Designing a minibinder for a SWIM-type domain

The target is a SWIM-type domain-containing protein from Thermoprotei.

Target sequence: MIDSSKCKELMAGLKLESIRKAVSSVYEKKIVELNPHLSLYVFQGEDEDYLMIPYIYCSCPDYRIRVLAKGEKSYCYHLLALCLAINNNMLIRFELDKDNVIYMILKEIITTGKSHTLRGLRR

Starting binder sequence: MKKKKKETEKLKKKLEKLFEEEEPKLKKAKNSPKAKIKYLVLKELKEIYEAMKKVGGLDSEFIENIIEFFKKRFQQ

Predicted structure:
Amino acid sequence: MIDSSKCKELMAGLKLESIRKAVSSVYEKKIVELNPHLSLYVFQGEDEDYLMIPYIYCSCPDYRIRVLAKGEKSYCYHLLALCLAINNNMLIRFELDKDNVIYMILKEIITTGKSHTLRGLRR
Amino acid sequence: MKKKKKETEKLKKKLEKLFEEEEPKLKKAKNSPKAKIKYLVLKELKEIYEAMKKVGGLDSEFIENIIEFFKKRFQQ
Repeated sequence: MIDSSKCKELMAGLKLESIRKAVSSVYEKKIVELNPHLSLYVFQGEDEDYLMIPYIYCSCPDYRIRVLAKGEKSYCYHLLALCLAINNNMLIRFELDKDNVIYMILKEIITTGKSHTLRGLRR
Repeated sequence: MKKKKKETEKLKKKLEKLFEEEEPKLKKAKNSPKAKIKYLVLKELKEIYEAMKKVGGLDSEFIENIIEFFKKRFQQ
């Protein structure tokens, strides 16, 4: 699914500052696995959470502005951070055995931009 | 140039058909948390697709990535 050559492809499209942010985000434990079977992940920011699907989607403003305003295929640093976290086994995982909890987290992110349920799981 | 535009239009129709087929199935299963998750994801992808379509930003690679996601993740 994701390999090191694809992470290098994402890096090639990003400025050095963005690459540094992506690496920093991984070590700061911001990349959360929500549902691996549906390829759903969360970038847990300070004030907002972003839904991510590898190579396809990030709900962050940077990705949405480039896609929605310009129609350009581009990658934000959050998608690079996701690639790095997957390849290096640095994903944050919870025991989310129940789809109801996953649905609640997803709904909160989509409707308000931040999941209080997810933050309640973090310590 | 004509070939790329025709290929992109063919892929647009294919993806739009997938949206049309999947959305009712997910609505019918609305009491299933798994179906609710898939429905929310479908709606987000439709929003991005429609926004890009409106501004003329769709290309075949973007459309193919979404179609492949449906085949590998939703329909299994």

None of these binders has been made or tested, so all structures and binding outcomes are predictions.

Problem: What is the binding outcome of making K36N, K38R and L40Q in the binder's second helix?

Solution: A large predicted reduction, so the starting sequence remains the working design. Originally, binder Leu40 rests against target Tyr103, Leu106, Lys107 and Ile110, while binder Lys36 and Lys38 meet target Tyr103 and Leu38, respectively. The candidate cannot be placed reliably on the target. A polar glutamine may suit that largely hydrophobic patch poorly, though any of the mutations could contribute.

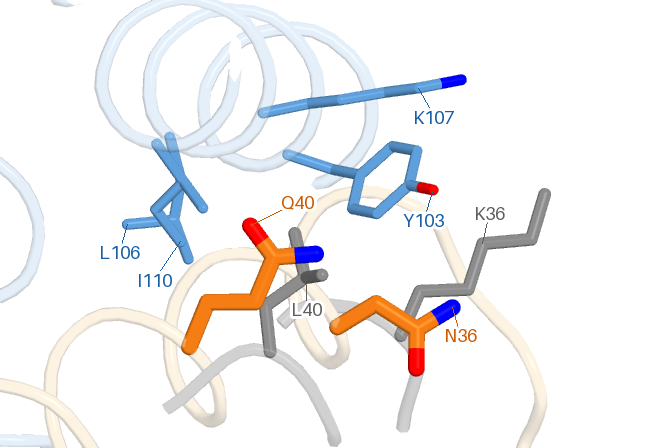
L40Q and K36N are overlaid on the earlier pose, with old side chains gray, new ones orange, and target Tyr103, Leu106, Lys107 and Ile110 blue. The close-ups each come from a single predicted structure, whose polar contacts are dashed; some don't hold up in repeat predictions, and the text doesn't count them.

Problem: Would N65E with I66V, in the third helix, be a gain or a loss for binding?

Solution: A predicted gain, and both are carried forward. Binder Glu65 keeps the asparagine's contact with target Ile56 and adds a salt bridge to target Lys6. Binder position 66 only grazes Ile56 either way, while binder Leu45 gains contact with target Tyr57. The new charge pair is a plausible cause.

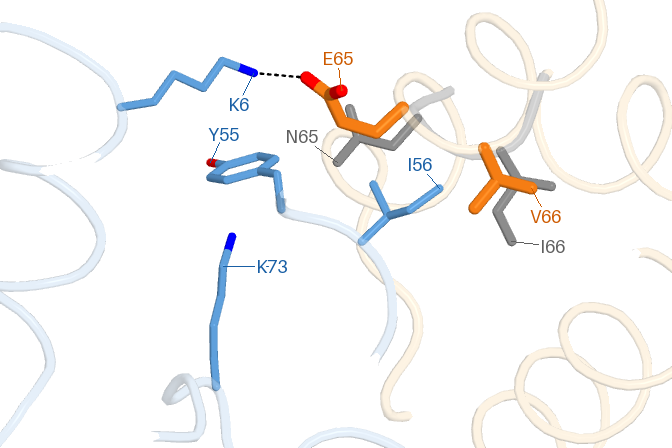
N65E and I66V are shown with target Lys6, Tyr55, Ile56 and Lys73.

Problem: Is L45M with E65V harmful or helpful?

Solution: Very harmful, the prediction suggests. In the second helix, binder Met45 trades the leucine's contacts with target Ile53 and Tyr57 for Ile56. Binder Val65 still meets Ile56 but has no charge to pair with target Lys6. Either loss could matter.

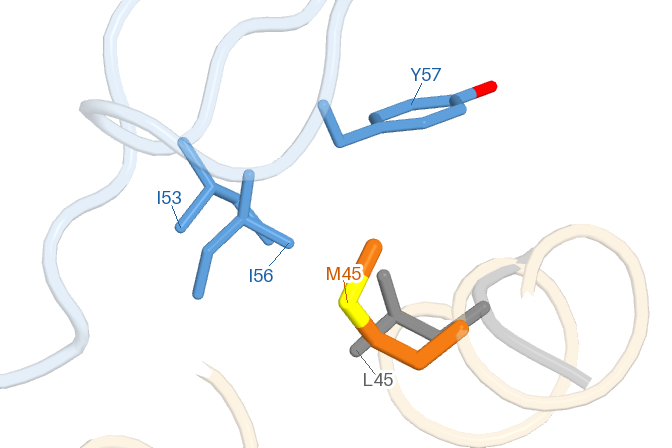
L45M is shown with target Ile53, Ile56 and Tyr57.

Problem: Is the candidate with E47T and E61R a poorer binder than the working design?

Solution: No, it is predicted to be equivalent, and is not kept. The binder loses salt bridges from Glu47 to target Arg64 and from Glu61 to target Lys73, plus its Leu45 contact with target Tyr57. However, binder Arg61 pairs with target Glu9, which previously faced a like charge. These effects may cancel.

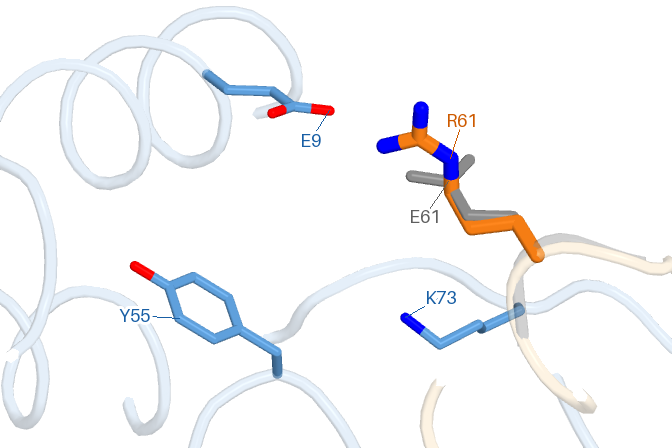
E61R is shown with target Glu9, Tyr55 and Lys73.

Problem: What is the binding outcome of K34R with K36R, in the second helix?

Solution: No meaningful shift is predicted, and neither is kept. Binder Lys34 only brushes target Asp99, whereas arginine forms a salt bridge with it and reaches target Leu38. Binder Arg36 lies against target Tyr103 as the lysine did. Added contacts need not bring a benefit.

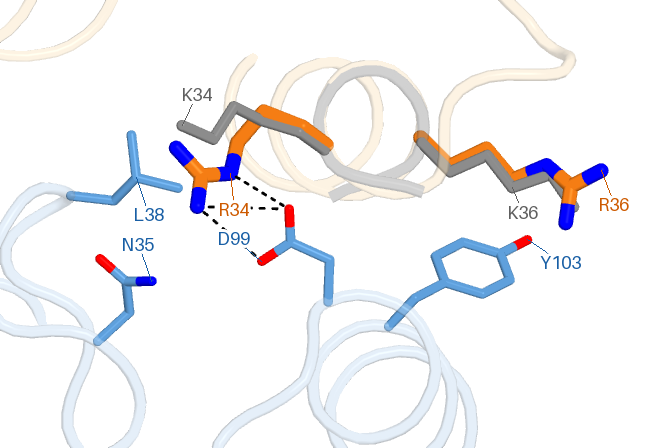
K34R and K36R are shown with target Asn35, Leu38, Asp99 and Tyr103.

Problem: Would V55K with R73K be a gain or a loss?

Solution: A computed gain, and both join the working design. Late in the second helix, binder Lys55 keeps the valine's contact with target Lys70 and adds Gly71. In the third helix, binder Lys73 stays against target Leu38 but lacks the arginine's hydrogen bonds to target Ser39 and the His37 backbone. Binder Ile48 also gains target Tyr63. This mixed exchange does not clearly explain the improvement.

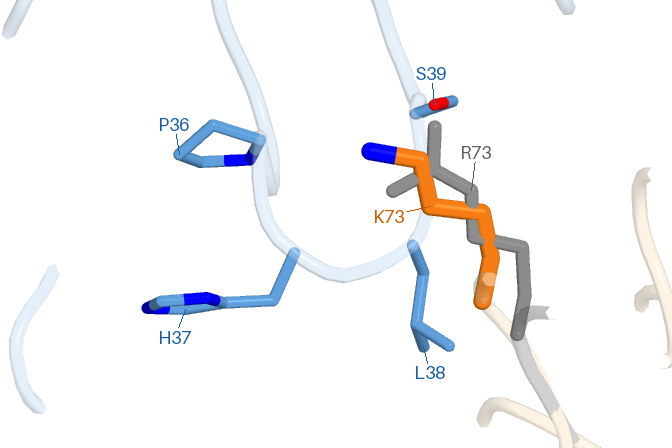
R73K is shown with target Pro36, His37, Leu38 and Ser39.

Problem: Is P33S with L45V, in the second helix, harmful or helpful?

Solution: Neither, by prediction, so the working design stands. Binder Ser33 meets target Asp99 and Asn100 just as proline does. The shorter Val45 loses target Tyr57 and scarcely reaches Ile53. New contacts elsewhere may compensate, including a salt bridge from binder Asp59 to target Lys73.

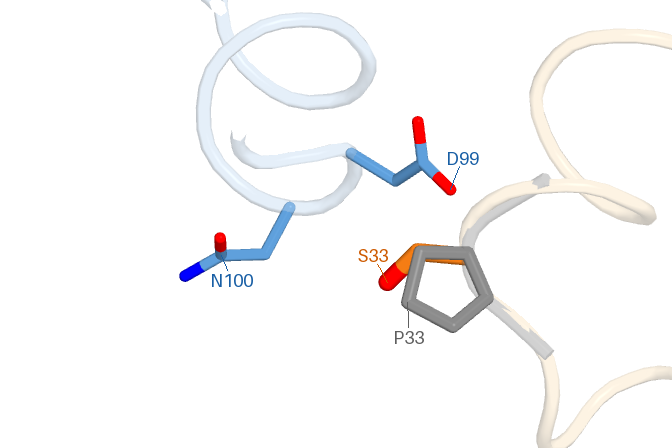
P33S is shown with target Asp99 and Asn100.

Problem: Is the candidate with E44D, I48A and M52A a poorer binder than the working design?

Solution: No, it is predicted to bind better, and becomes the working design. Each mutation shortens a side chain on the second helix. Binder Asp44 preserves the hydrogen bond to target Tyr57, the salt bridge to Arg64 and the contact with Ile110. Binder Ala48 keeps target Tyr57 and exchanges Tyr63 and Val67 for Arg64, while binder position 52 moves from target Val67, Gly71 and Lys73 to Leu68 and Ala69.

Binder Glu47 loses its salt bridge, but the loop after the helix engages: binder Leu58 makes a backbone hydrogen bond with target Leu68, and binder Asp59 pairs with target Lys73. Together, the smaller side chains may let the surfaces fit more closely.

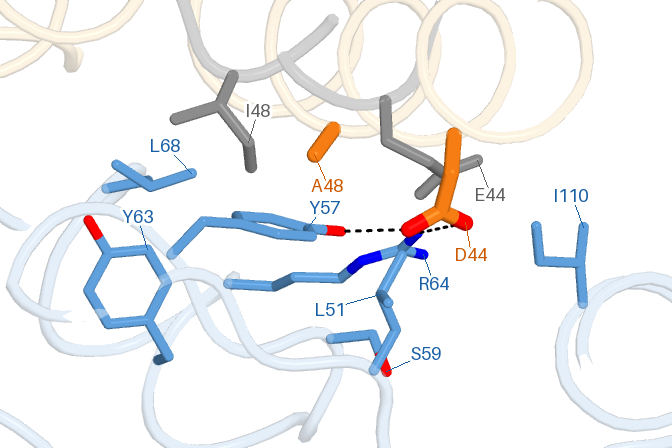
E44D and I48A are shown with target Tyr57, Tyr63, Arg64, Leu68 and Ile110.

Problem: What is the binding outcome of K5E with G57N?

Solution: No meaningful shift is expected, and neither is kept. Binder position 5, in the first helix, has no lasting target contact either way. In the loop, binder Gly57 skims target Leu68 and Ala69, whereas asparagine hydrogen-bonds to the Ala69 backbone and touches Lys70. Losing the links made by binder Leu58 and Asp59 may offset this.

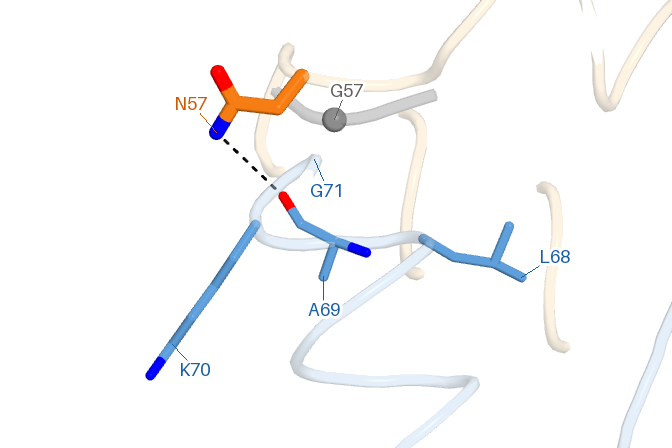
G57N is shown with target Leu68, Ala69, Lys70 and Gly71.

Problem: Would Y49Q with G57N be a gain or a loss?

Solution: A large predicted loss. Binder Asn57 touches target Lys70 without bonding to Ala69. The binder also loses its Leu58 backbone bond, its Ala48 contact with target Arg64 and its Phe62 contact with target Tyr63. Neither residue at binder position 49 steadily touches the target, so the tyrosine may support the binder's own shape, though its effect is not isolated.

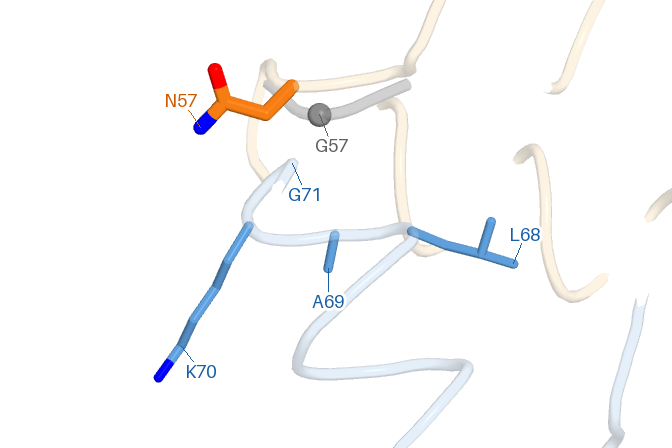
G57N appears beside target Leu68, Ala69, Lys70 and Gly71.

Problem: Is combining P33S, L45V and G57N harmful or helpful?

Solution: Neither, as modelled, and none is kept. Binder Ser33 retains target Asp99 but not Asn100, and binder Val45 retains target Tyr57 but not Ile53. Binder Asn57 bonds to the target's Ala69 backbone while binder Leu58 again loses its bond, perhaps an even trade.

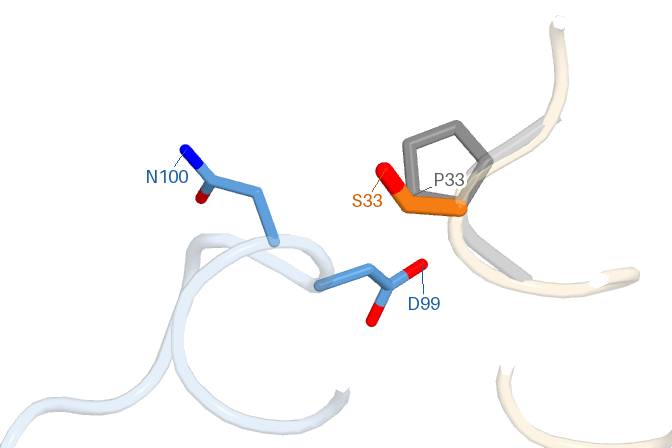
P33S appears beside target Asp99 and Asn100.

Problem: Is the candidate with K28A and L45V a poorer binder than the working design?

Solution: No, its predicted binding is equivalent, and it is set aside. Binder position 28, in the first helix, has no steady partner before or after. Binder Val45 keeps target Tyr57 while giving up Ile53, suggesting that a smaller branched hydrophobic residue suffices here.

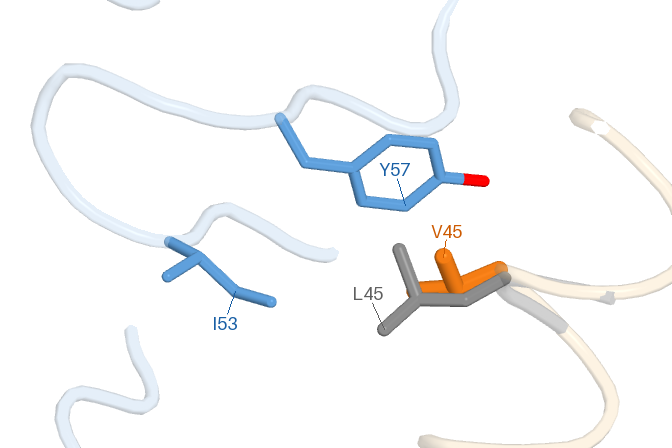
L45V is shown with target Ile53 and Tyr57.

Problem: What is the binding outcome of P33S, K53Y and F62Q?

Solution: A predicted reduction. In the third helix, binder Phe62 lies against target Tyr63 and Leu68, and glutamine replaces that packing with a hydrogen bond to the target's Val67 backbone. Binder Ser33 keeps only target Asp99, as tolerated before, and binder position 53 has no stable contact either way. The lost aromatic ring is the likeliest explanation.

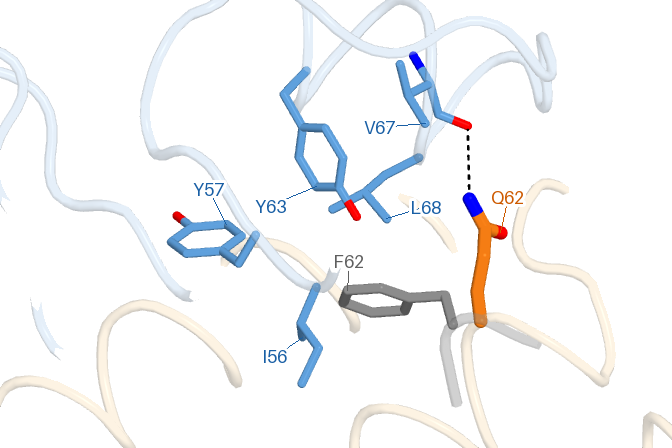
F62Q is shown with target Tyr63, Val67 and Leu68.

Problem: Would K28A with P33S be a gain or a loss?

Solution: Neither one, by prediction, so nothing is carried forward. Binder Ala28, like the lysine, makes no lasting contact, and binder Ser33 holds target Asp99 without Asn100. Binder Phe69 slips off target Ile56 at no evident cost.

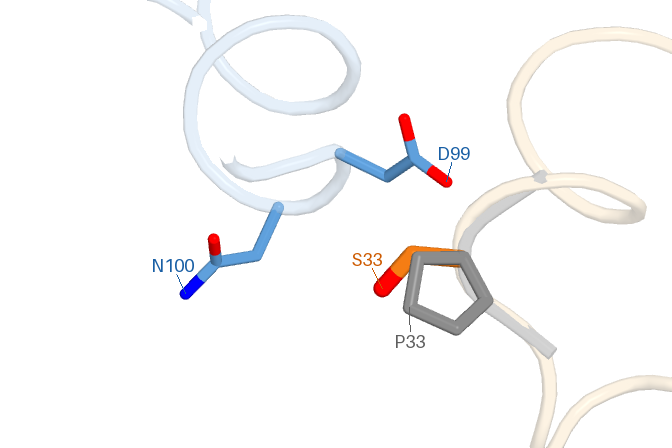
P33S is drawn with target Asp99 and Asn100.

Problem: Is P33S with L45V harmful or helpful now that the working design has changed?

Solution: Again neither, as computed, and the pair is not kept. The serine gives up target Asn100 and the valine target Ile53. Binder Asp44 gains a backbone hydrogen bond with target Tyr57, while binder Lys73 loses one to target Ser39 that the working design had recovered. These shifts may balance.

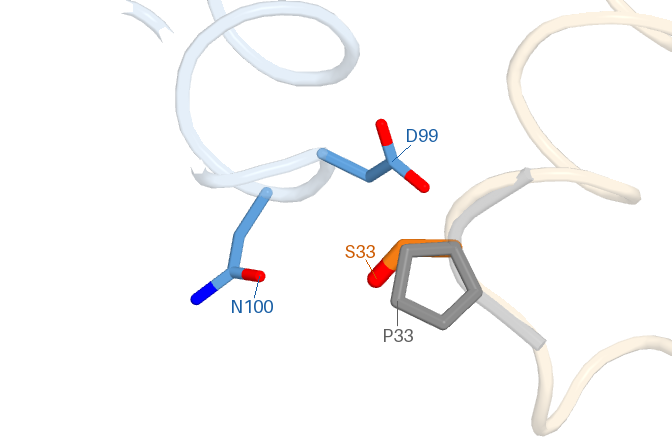
P33S is shown alongside target Asp99 and Asn100.

Problem: Is the candidate with D44N and K55G a poorer binder than the working design?

Solution: Yes, it is predicted to be far poorer. Binder Asn44 still hydrogen-bonds to target Tyr57 and touches Ile110, but the neutral amide loses the salt bridge to target Arg64. Binder Gly55 hardly reaches target Ala69, where the lysine rested, and binder Phe62 loses target Tyr63. Both the missing charge and glycine's tendency to loosen helices could contribute.

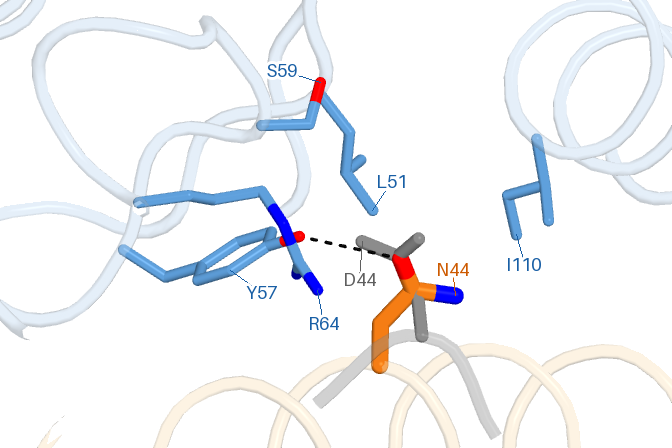
D44N is shown with target Tyr57, Arg64 and Ile110.

Problem: What is the binding outcome of K36L with F69I?

Solution: A large computed reduction. In the working design, binder Lys36 lies along target Tyr103, and binder Phe69 covers target Ile53 and Ile56. The candidate has no dependable placement, so its contacts are unknown. Both replacements are hydrophobic, which hints that shape or reach matters at one or both sites.

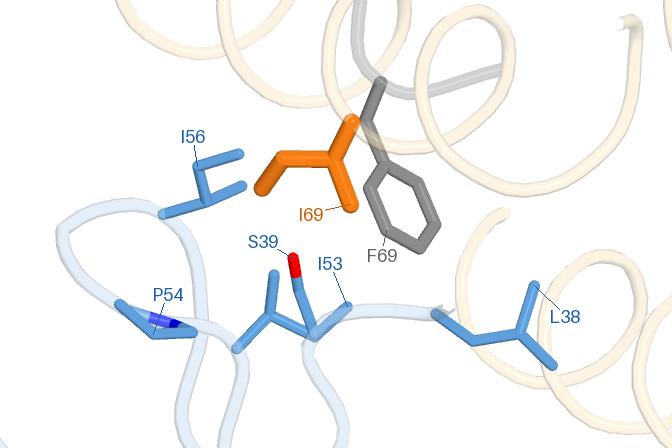
F69I is overlaid on the earlier pose with target Leu38, Ser39, Ile53 and Ile56.

Problem: Would K38Y, A52L and F62I together be a gain or a loss?

Solution: A large predicted loss. The original residues meet target Leu38, Leu68 with Ala69, and Tyr63 with Leu68, respectively. How the candidate would sit is uncertain. Leucine may crowd a site that suits alanine, and isoleucine may replace the ring poorly, but the tyrosine could also be responsible.

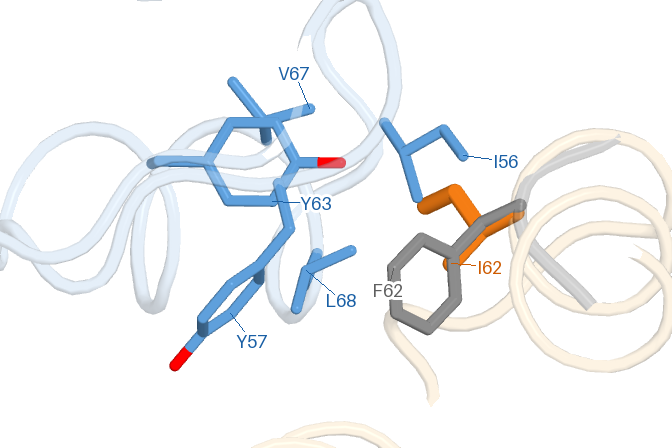
F62I is overlaid on the earlier pose with target Tyr63, Val67 and Leu68.

Problem: Is K25R with P33S harmful or helpful?

Solution: Neither, according to the prediction, and the working design stands. Binder position 25, in the first helix, has no steady target contact with either side chain. Binder Ser33 keeps target Asp99 and replaces the proline's packing against Asn100 with a hydrogen bond, apparently an even exchange.

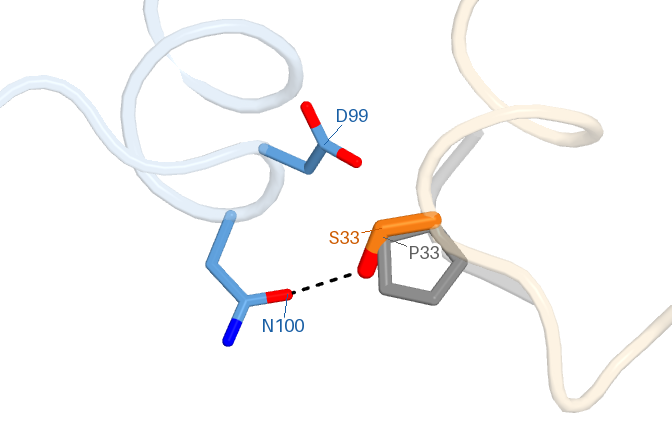
P33S appears with target Asp99 and Asn100.

The best design overall carries E44D, I48A, M52A, V55K, N65E, I66V and R73K. It is predicted to bind far better than the starting design, with a confidently modelled interface.

Final binder sequence: MKKKKKETEKLKKKLEKLFEEEEPKLKKAKNSPKAKIKYLVLKDLKEAYEAAKKKGGLDSEFIEEVIEFFKKKFQQ

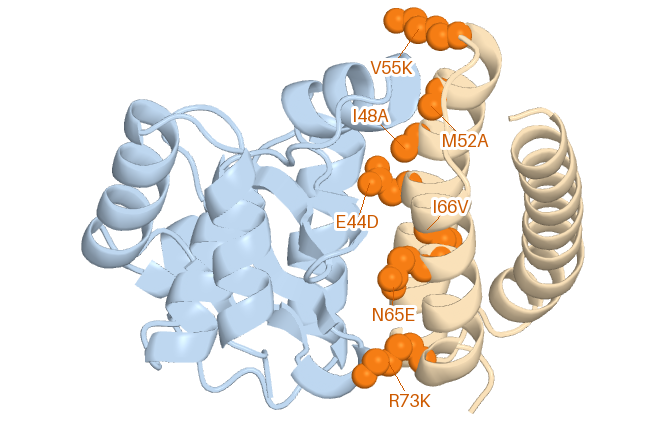
The whole final complex shows the target in pale blue, the binder in pale orange and the mutated side chains as orange spheres.

The predictions favor an interface carried by the binder's second and third helices and the loop between them, although the mutations came in groups and individual preferences are inferred. Hydrophobic binder residues Ile37 and Leu40 cover the target helix around Tyr103, and binder Val41 meets target Leu40. Binder position 44 appears to want an acid that can engage both target Tyr57 and Arg64. Leucine or valine serves at binder position 45, and alanines at 48 and 52 are favored alongside Asp44.

Further along, the favored binder has Lys55 against target Ala69, the Leu58 backbone bonded to target Leu68, and Asp59 paired with target Lys73. Its phenylalanines at 62 and 69 cover hydrophobic patches, and its own Lys73 reaches target His37, Leu38 and Ser39. Glutamate is favored at binder position 65, though its salt bridge to target Lys6 is absent from the final model.

The predictions argue against combinations that make binder Leu40 polar, remove the acids at 44 or 65, enlarge Ala52, or strip the aromatic rings from 49, 62 or 69. They show little to gain from serine at binder position 33 or from the mutations tried in the first helix.